# Mutating a minibinder against the thioesterase YigI

The target was the medium/long-chain acyl-CoA thioesterase YigI from Pseudomonadota.

Target sequence: MTSSPALDLQKLVALNATAGLNRLAGFEVVAAGDGNAELRMQWNDDFTQYAGYLHAGMIAALLDTACGFAAATLVGGVMASHFSMNCLKPAVGRIFVAKGTTLRAGRKQIFARAELFAESEAGERSLVATGETLMVPTGA

Starting 64-residue binder: SSEAFLRAFFKLLSDEELRIVARANLSDEEIKDLVKDVLEDEGYEVDDEDLDFDVDDFYAELRR

The predicted pose of the binder on its target:
Amino acid sequence: MTSSPALDLQKLVALNATAGLNRLAGFEVVAAGDGNAELRMQWNDDFTQYAGYLHAGMIAALLDTACGFAAATLVGGVMASHFSMNCLKPAVGRIFVAKGTTLRAGRKQIFARAELFAESEAGERSLVATGETLMVPTGA
Amino acid sequence: SSEAFLRAFFKLLSDEELRIVARANLSDEEIKDLVKDVLEDEGYEVDDEDLDFDVDDFYAELRR
């Protein structure tokens, strides 16, 4: 099984810009490399759920994207085969920061996780959710 | 034997990775593909006989 070439930050910024949801939501890739990726999204009232917190679907999108981008820095293109998440706290903040980490990059299976932080106006970050993925390389 | 290969698999993954596998609720085929992938990455030669373990036993061990 072969994988696509690994993606650096500039290639991930370009890839991110091709995704309609990422453009709509304003996902910004701020760091990437060595199996890690960090992306950021501003608070947007249009993404709230009934109680006024960030919708779990947007939480999932951030975590999944962070996992996929983290894996892509090692193996190139990937597609999630399984994703799960835990919502730990109500997601409220000025900025959401998602940090993805590759745990294991096998030839056919890639494990990754991500953490989502909500950042207050004062700059305090609180862990609000986690996600985990199993992914397969695209290009087989 | 398939029992020995399964034991090797569980030693190769971290507790965090094993929790991910537990939550993924993989099909029988996906489980065998995963076990083969992890073992082959570590240099094992894996054939179909080596993967002839009971999936229920896989999950019982995984949840311990």

Every structure and binding outcome here is a computed prediction, with no affinity measurement behind it.

## Helix 2, the adjoining loop and helix 3

The first design changed the binder's Ile20 to Asp and Leu26 to Ala. Ile20, in helix 2, had rested against the target's Phe111, Glu132 and Leu134, and Leu26, in the following loop, against Leu134. The pair was predicted to destabilize the complex severely, and the starting design remained the incumbent. No reliable binding arrangement emerged. A carboxylate probably suits neither the nonpolar patch nor the nearby Glu132, although the shortened Leu26 could share the blame.

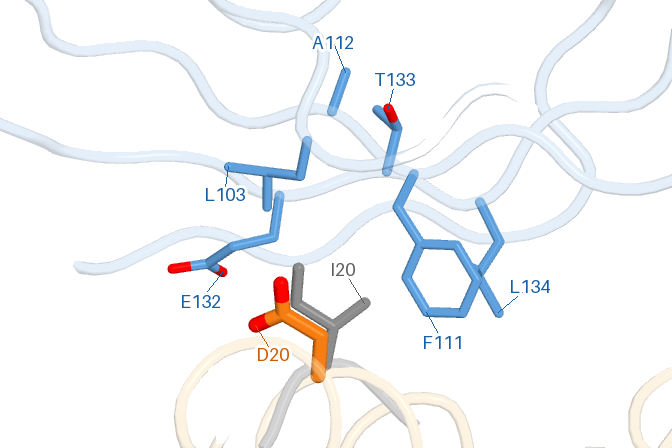
Ile20 to Asp, overlaid on the earlier pose near Phe111, Glu132 and Leu134, with the old side chain gray, the new one orange and target residues blue. Here and below, any dashes link polar atoms that lie close in one sampled model; the text follows the consensus of the predictions, so the two can differ.

Next came Glu42 to Asp in helix 3, where the glutamate only grazed the target's Arg104. This was predicted to be neutral and was not kept. Asp42 had no lasting target contact, and the binder's Asp41 stopped packing against the target's Arg107. Shortening so marginal a side chain apparently cost little.

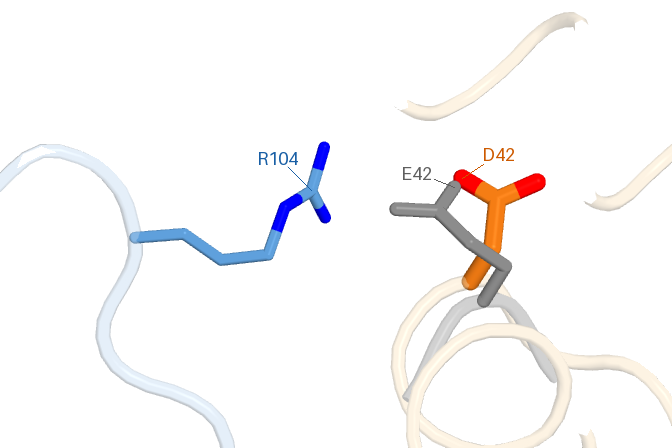
Glu42 to Asp, shown with the target's Arg104.

Glu30 to Ser altered a helix 3 residue with no persistent target contact. The mutation was expected to hurt badly and was dropped. The binder could no longer be placed with confidence, which the contacts did not explain. Serine favors helices less than glutamate, so the binder's own fold may have suffered.

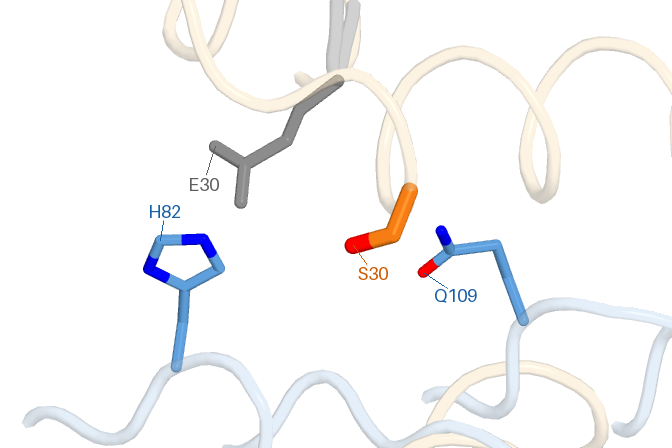
Glu30 to Ser, superimposed on the earlier pose with the target's His82 and Gln109.

Leu34 to His replaced a helix 3 side chain that lay against the target's Gln109 and Phe111. The prediction was deleterious, so leucine stayed. The variant's pose was uncertain, but a rigid, polar ring is plausibly a poor substitute for an aliphatic side chain here.

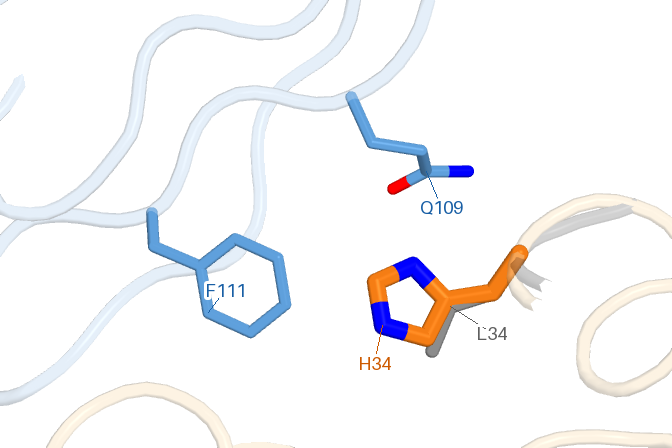
Leu34 to His, laid over the earlier pose beside the target's Gln109 and Phe111.

## The binder's face toward Arg104, Phe111 and His82

One design combined Leu13 to Trp with Ala24 to Ser. Leu13, in the loop before helix 2, had leaned on the target's Arg104, and Ala24, within that helix, on His82. A large destabilization was predicted, and both mutations were discarded. With no dependable pose to inspect, the bulk of tryptophan and the polarity of serine remained equally possible causes.

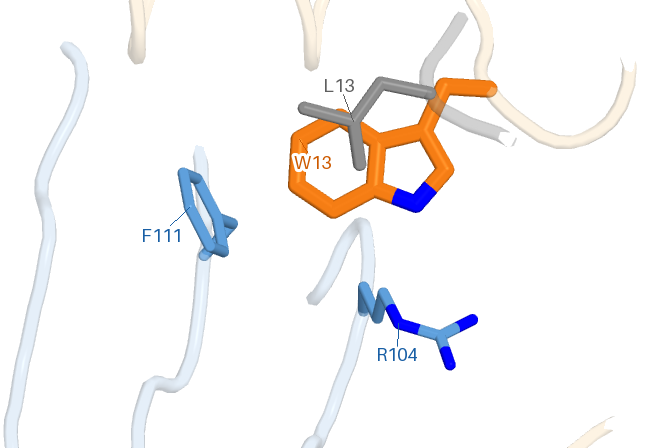
Leu13 to Trp, with the target's Arg104 and Phe111.

Glu17 to Tyr was paired with Ala24 to Asn. Glu17, in helix 2, had packed against the target's Arg104 and Phe111 and formed a salt bridge to Arg104, while Ala24 touched His82. This pair was also expected to hurt greatly, leaving the incumbent in place. The docking was again unresolved. Tyrosine may have been too large, or position 24 may dislike polar residues, but neither mutation was tested alone.

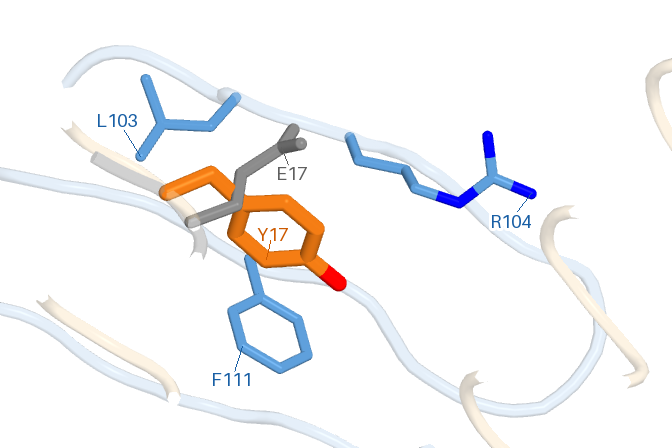
Glu17 to Tyr, alongside the target's Leu103, Arg104 and Phe111.

Ile20 to Val and Val21 to Ala trimmed neighboring helix 2 residues. Both had touched the target's Phe111, and Ile20 also reached Glu132 and Leu134. Together they were predicted to be deleterious and were not carried forward. Val20 kept Phe111 and Glu132 but lost Leu134, and Ala21 scarcely reached Phe111. In helix 3, Asp37 gained packing on the target's Gly106, Val38 packed on Arg104 and Glu42 formed a salt bridge to it, while Asp41 lost its packing on Arg107. The gains apparently could not offset thinner nonpolar cover over Phe111.

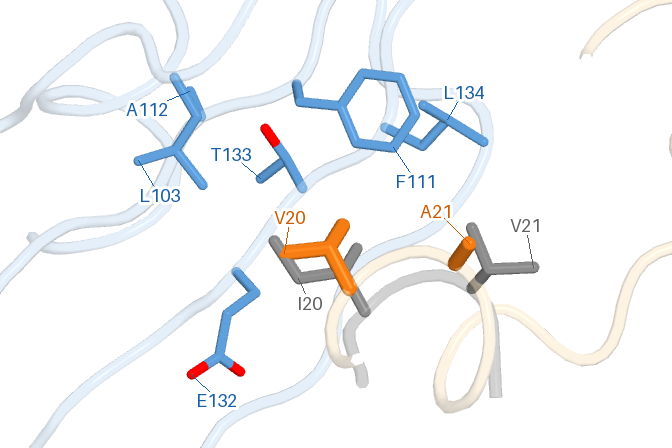
Ile20 to Val and Val21 to Ala, with target residues including Phe111, Glu132 and Leu134.

Ile20 to Phe then changed the residue against the target's Phe111, Glu132 and Leu134 on its own. It was predicted to destabilize the complex, and isoleucine was retained. No trustworthy pose was found. Taken with the aspartate and valine designs, this suggested that the site selects for size and shape as well as nonpolar character.

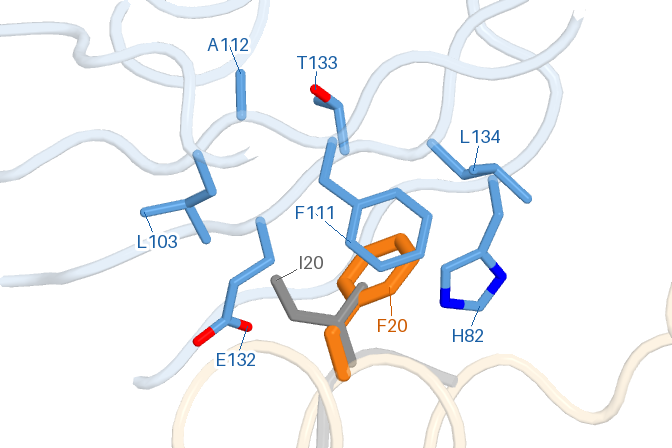
Ile20 to Phe, amid target residues including His82, Phe111, Glu132 and Leu134.

## Helix 1

Lys11 to Asn changed a helix 1 residue that did not consistently touch the target. It was expected to make no real difference, and the incumbent stood. Asn11 likewise stayed clear of the target, which probably explains the tolerance. A salt bridge appeared between the binder's Glu42 and the target's Arg104, without evident predicted benefit.

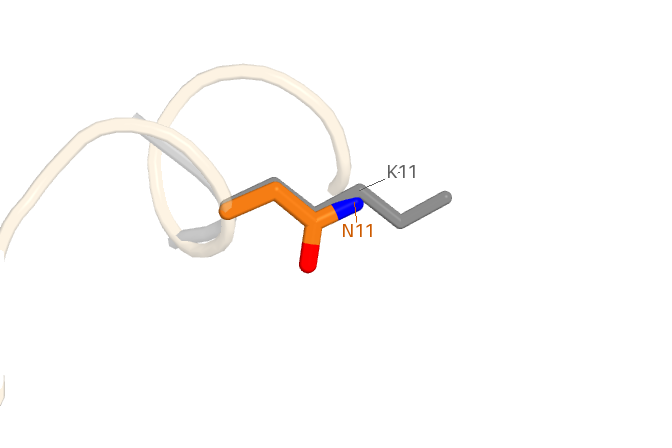
Lys11 to Asn, with no target residue near enough to draw.

Phe5 to Ala and Leu12 to Ile came together in the same helix. Phe5 had no regular target contact, and Leu12 made a backbone hydrogen bond to the target's Arg104. The pair was predicted to stabilize the complex greatly, and this design became the incumbent. Ala5 remained off the target, Ile12 kept the hydrogen bond, and the binder's Glu42 formed a salt bridge with Arg104. That bridge had also appeared in the neutral Lys11 design, so the contacts hardly accounted for the gain. Helix 1 may have settled better against the rest of the binder, but neither mutation could be credited individually.

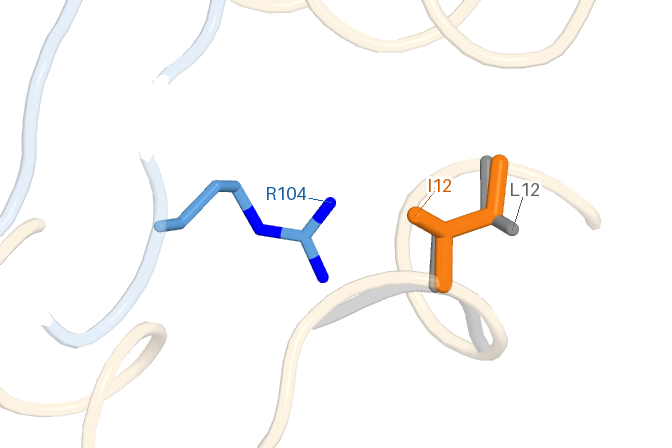
Leu12 to Ile, next to the target's Arg104.

## Around Arg104 and the target's loop

Glu42 to Asp was tried again, now with the glutamate in a salt bridge to the target's Arg104. This time it was expected to hurt, and Glu42 stayed. Asp42 held no stable target contact. Aspartate has the same charge but is one methylene shorter, so it probably could not reach. That would also explain why the mutation was neutral earlier, when there was no bridge to lose.

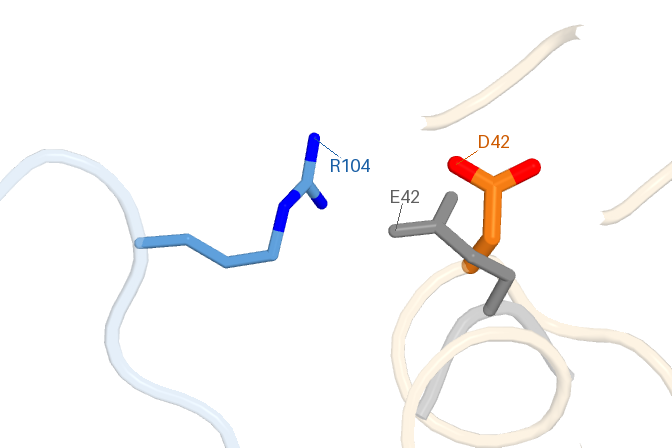
Glu42 to Asp in the updated binder, with the target's Arg104.

Glu17 to Ile replaced the helix 2 residue that packed on the target's Arg104 and Phe111 and paired with Arg104's charge. It was predicted to be beneficial and joined Ala5 and Ile12 in the new incumbent. Ile17 gave up the salt bridge, kept the packing and also reached the target's Leu103. The binder's Asp37 gained packing on Gln109, while Ile12 lost its backbone hydrogen bond. Leu103, Phe111 and the aliphatic stem of Arg104 seemed to form a largely nonpolar site, better filled by a compact hydrocarbon than by a charged group.

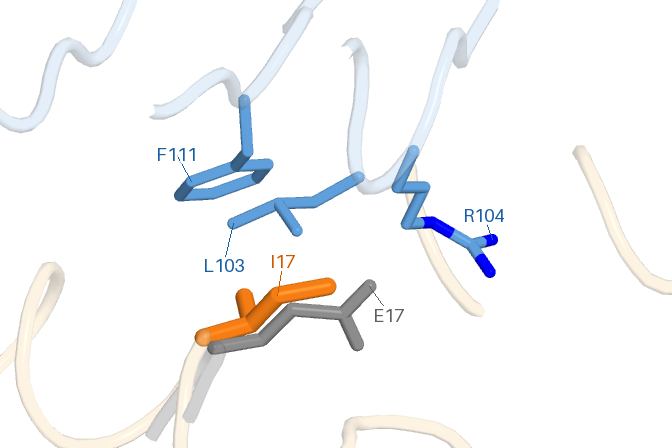
Glu17 to Ile, among the target's Leu103, Arg104 and Phe111.

Leu34 to Ser and Asp41 to Glu both fell in helix 3. In the incumbent, Leu34 packed on the target's Gln109. Asp41 lay against Gly106 and Arg107, with a salt bridge to Arg107 and a hydrogen bond to its backbone. The combination was predicted to be strongly deleterious and was set aside. Ser34 hydrogen-bonded to Gln109, and Glu41 still touched Gly106 but abandoned Arg107 for a salt bridge with Arg104. The binder's Asp37 lost its packing on Gln109, and its Glu16 came close to the target's like-charged Glu132. Either mutation could have loosened helix 3's hold on the loop.

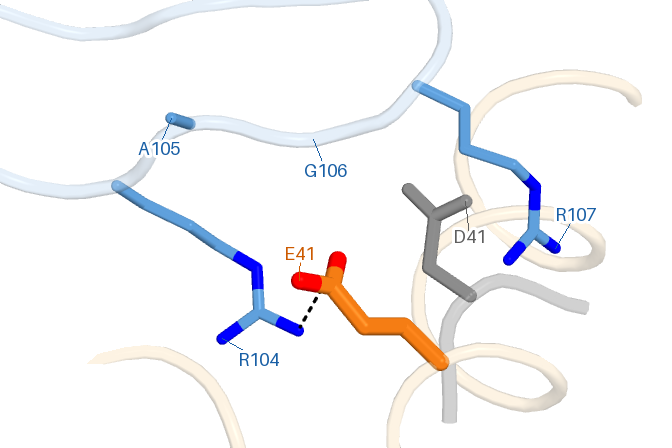
Asp41 to Glu, with the target's Arg104, Ala105, Gly106 and Arg107.

## Away from the target surface

Ile31 to Val shortened a helix 3 residue with no sustained target contact. Destabilization of the complex was predicted, so Ile31 was kept. Val31 did not engage the target either, and the contacts offered no explanation. The missing methyl group may have mattered for packing within the binder.

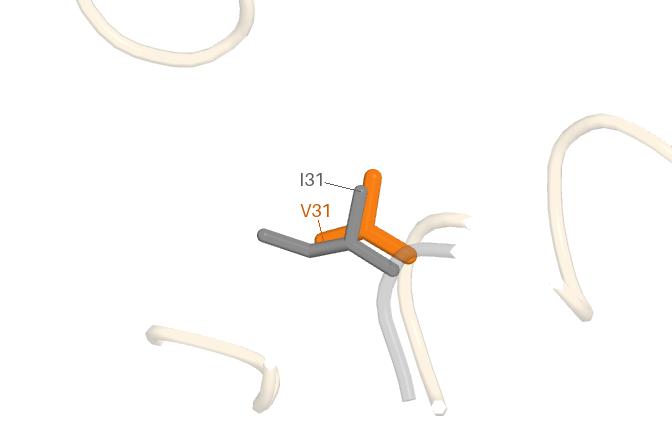
Ile31 to Val, with no target residue within drawing range.

Ser1 to Gly changed the binder's N-terminal residue, which also had no stable target contact. The mutation was predicted to be neutral and was not adopted. Gly1 made no lasting contact, as might be expected of a loose chain end.

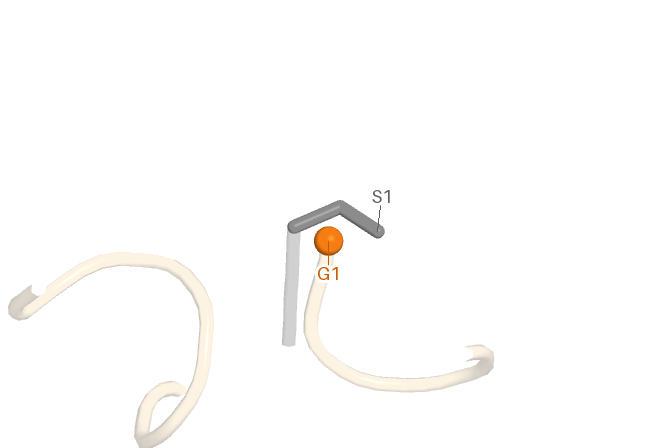
Ser1 to Gly, with no target residue close enough to appear.

## Beside Gln109 and Phe111

Asp33 to Ser accompanied Leu34 to Ala in helix 3. Asp33 had only brushed the target's Gln109, whereas Leu34 packed against it. The design was expected to hurt substantially and did not replace the incumbent. Both new residues made only glancing contact with Gln109. As in the Ser34 design, the binder's Asp37 lost its packing there and its Glu16 approached the target's Glu132. The recurrence suggested that a small residue at 34 lets the binder shift, though both designs carried a second mutation.

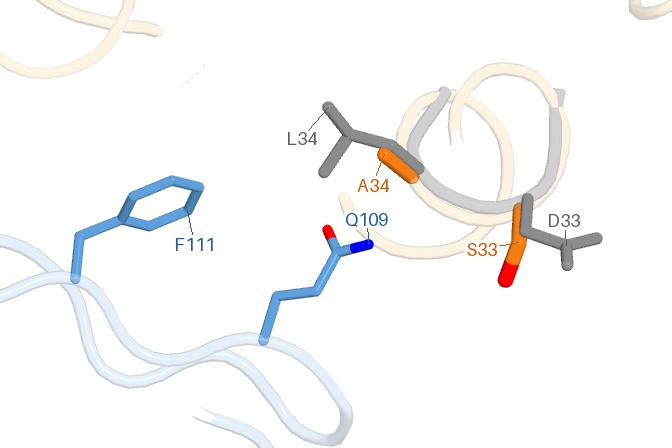
Leu34 to Ala and Asp33 to Ser, near the target's Gln109 and Phe111.

Ile17 to Gln was combined with Leu34 to Ile. Ile17 had packed on the target's Leu103, Arg104 and Phe111, and Leu34 on Gln109. The predicted effect was strongly deleterious, and the incumbent was unchanged. Gln17 still lay against Arg104 and Phe111 but traded packing on Leu103 for a hydrogen bond to its backbone. Ile34 moved from Gln109 to Phe111 and Leu134, and the binder's Asp41 lost its packing on Arg107. Restored polarity at 17, altered branching at 34, or both may have been responsible.

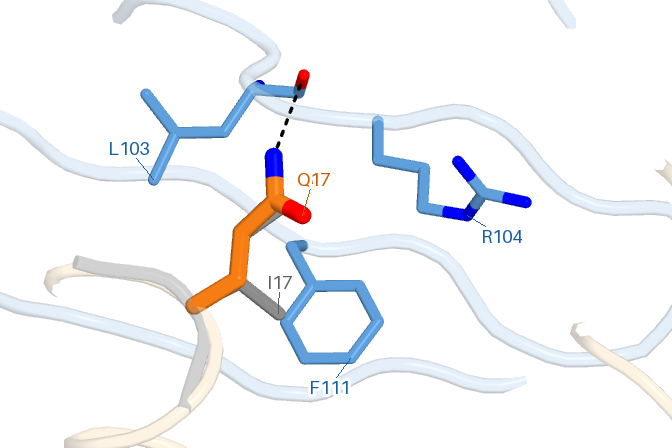
Ile17 to Gln, with the target's Leu103, Arg104 and Phe111.

## What the predictions favor against YigI

The best design carried Phe5 to Ala, Leu12 to Ile and Glu17 to Ile. It was predicted to bind far better than the start, with a confidently modelled interface.

Final binder: SSEAALRAFFKILSDEILRIVARANLSDEEIKDLVKDVLEDEGYEVDDEDLDFDVDDFYAELRR

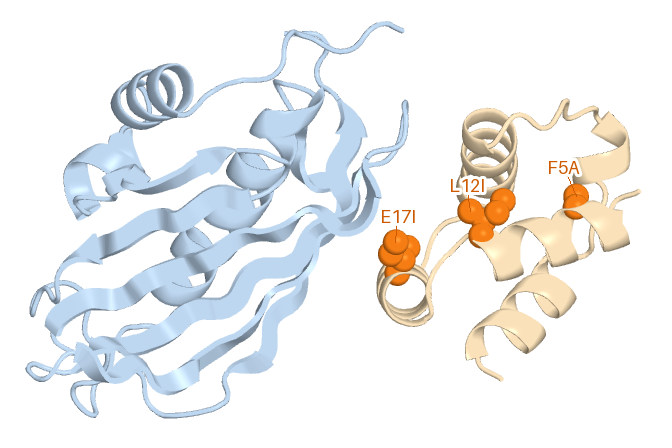
The whole final complex, with the target pale blue, the binder pale orange and side chains that differ from the start as orange spheres.

The predictions favored medium-sized aliphatic side chains from helix 2 over the target's strands. Ile17 covered Leu103, Phe111 and Arg104, and Ile20 and Val21 also rested on Phe111. Leu13 on Arg104 and Ala24 on His82 flanked this patch. Designs with aromatic or polar replacements at these binder positions, or with smaller residues at 20 and 21, were all predicted to bind worse, though most carried two mutations.

Around the patch, the modelled complex favored complementary charges. The binder's Glu16 paired with the target's Arg113, and its Arg23 with Glu132, though neither was mutated. Helix 3 offered acidic side chains to basic target residues: Asp37 to Lys108, Glu40 and Asp41 to Arg107, and Glu42 to Arg104. Length appeared to matter, with glutamate preferred at 42 once its bridge had formed and aspartate tentatively preferred at 41. Leu34, against the target's Gln109, fared better than every design that replaced it.

The predictions argued against keeping a salt bridge where nonpolar packing fits better, as at position 17. They also warned against treating residues off the interface as free to change. Positions 1 and 11 tolerated the mutations tried, but replacing Glu30 or shortening Ile31 was expected to hurt.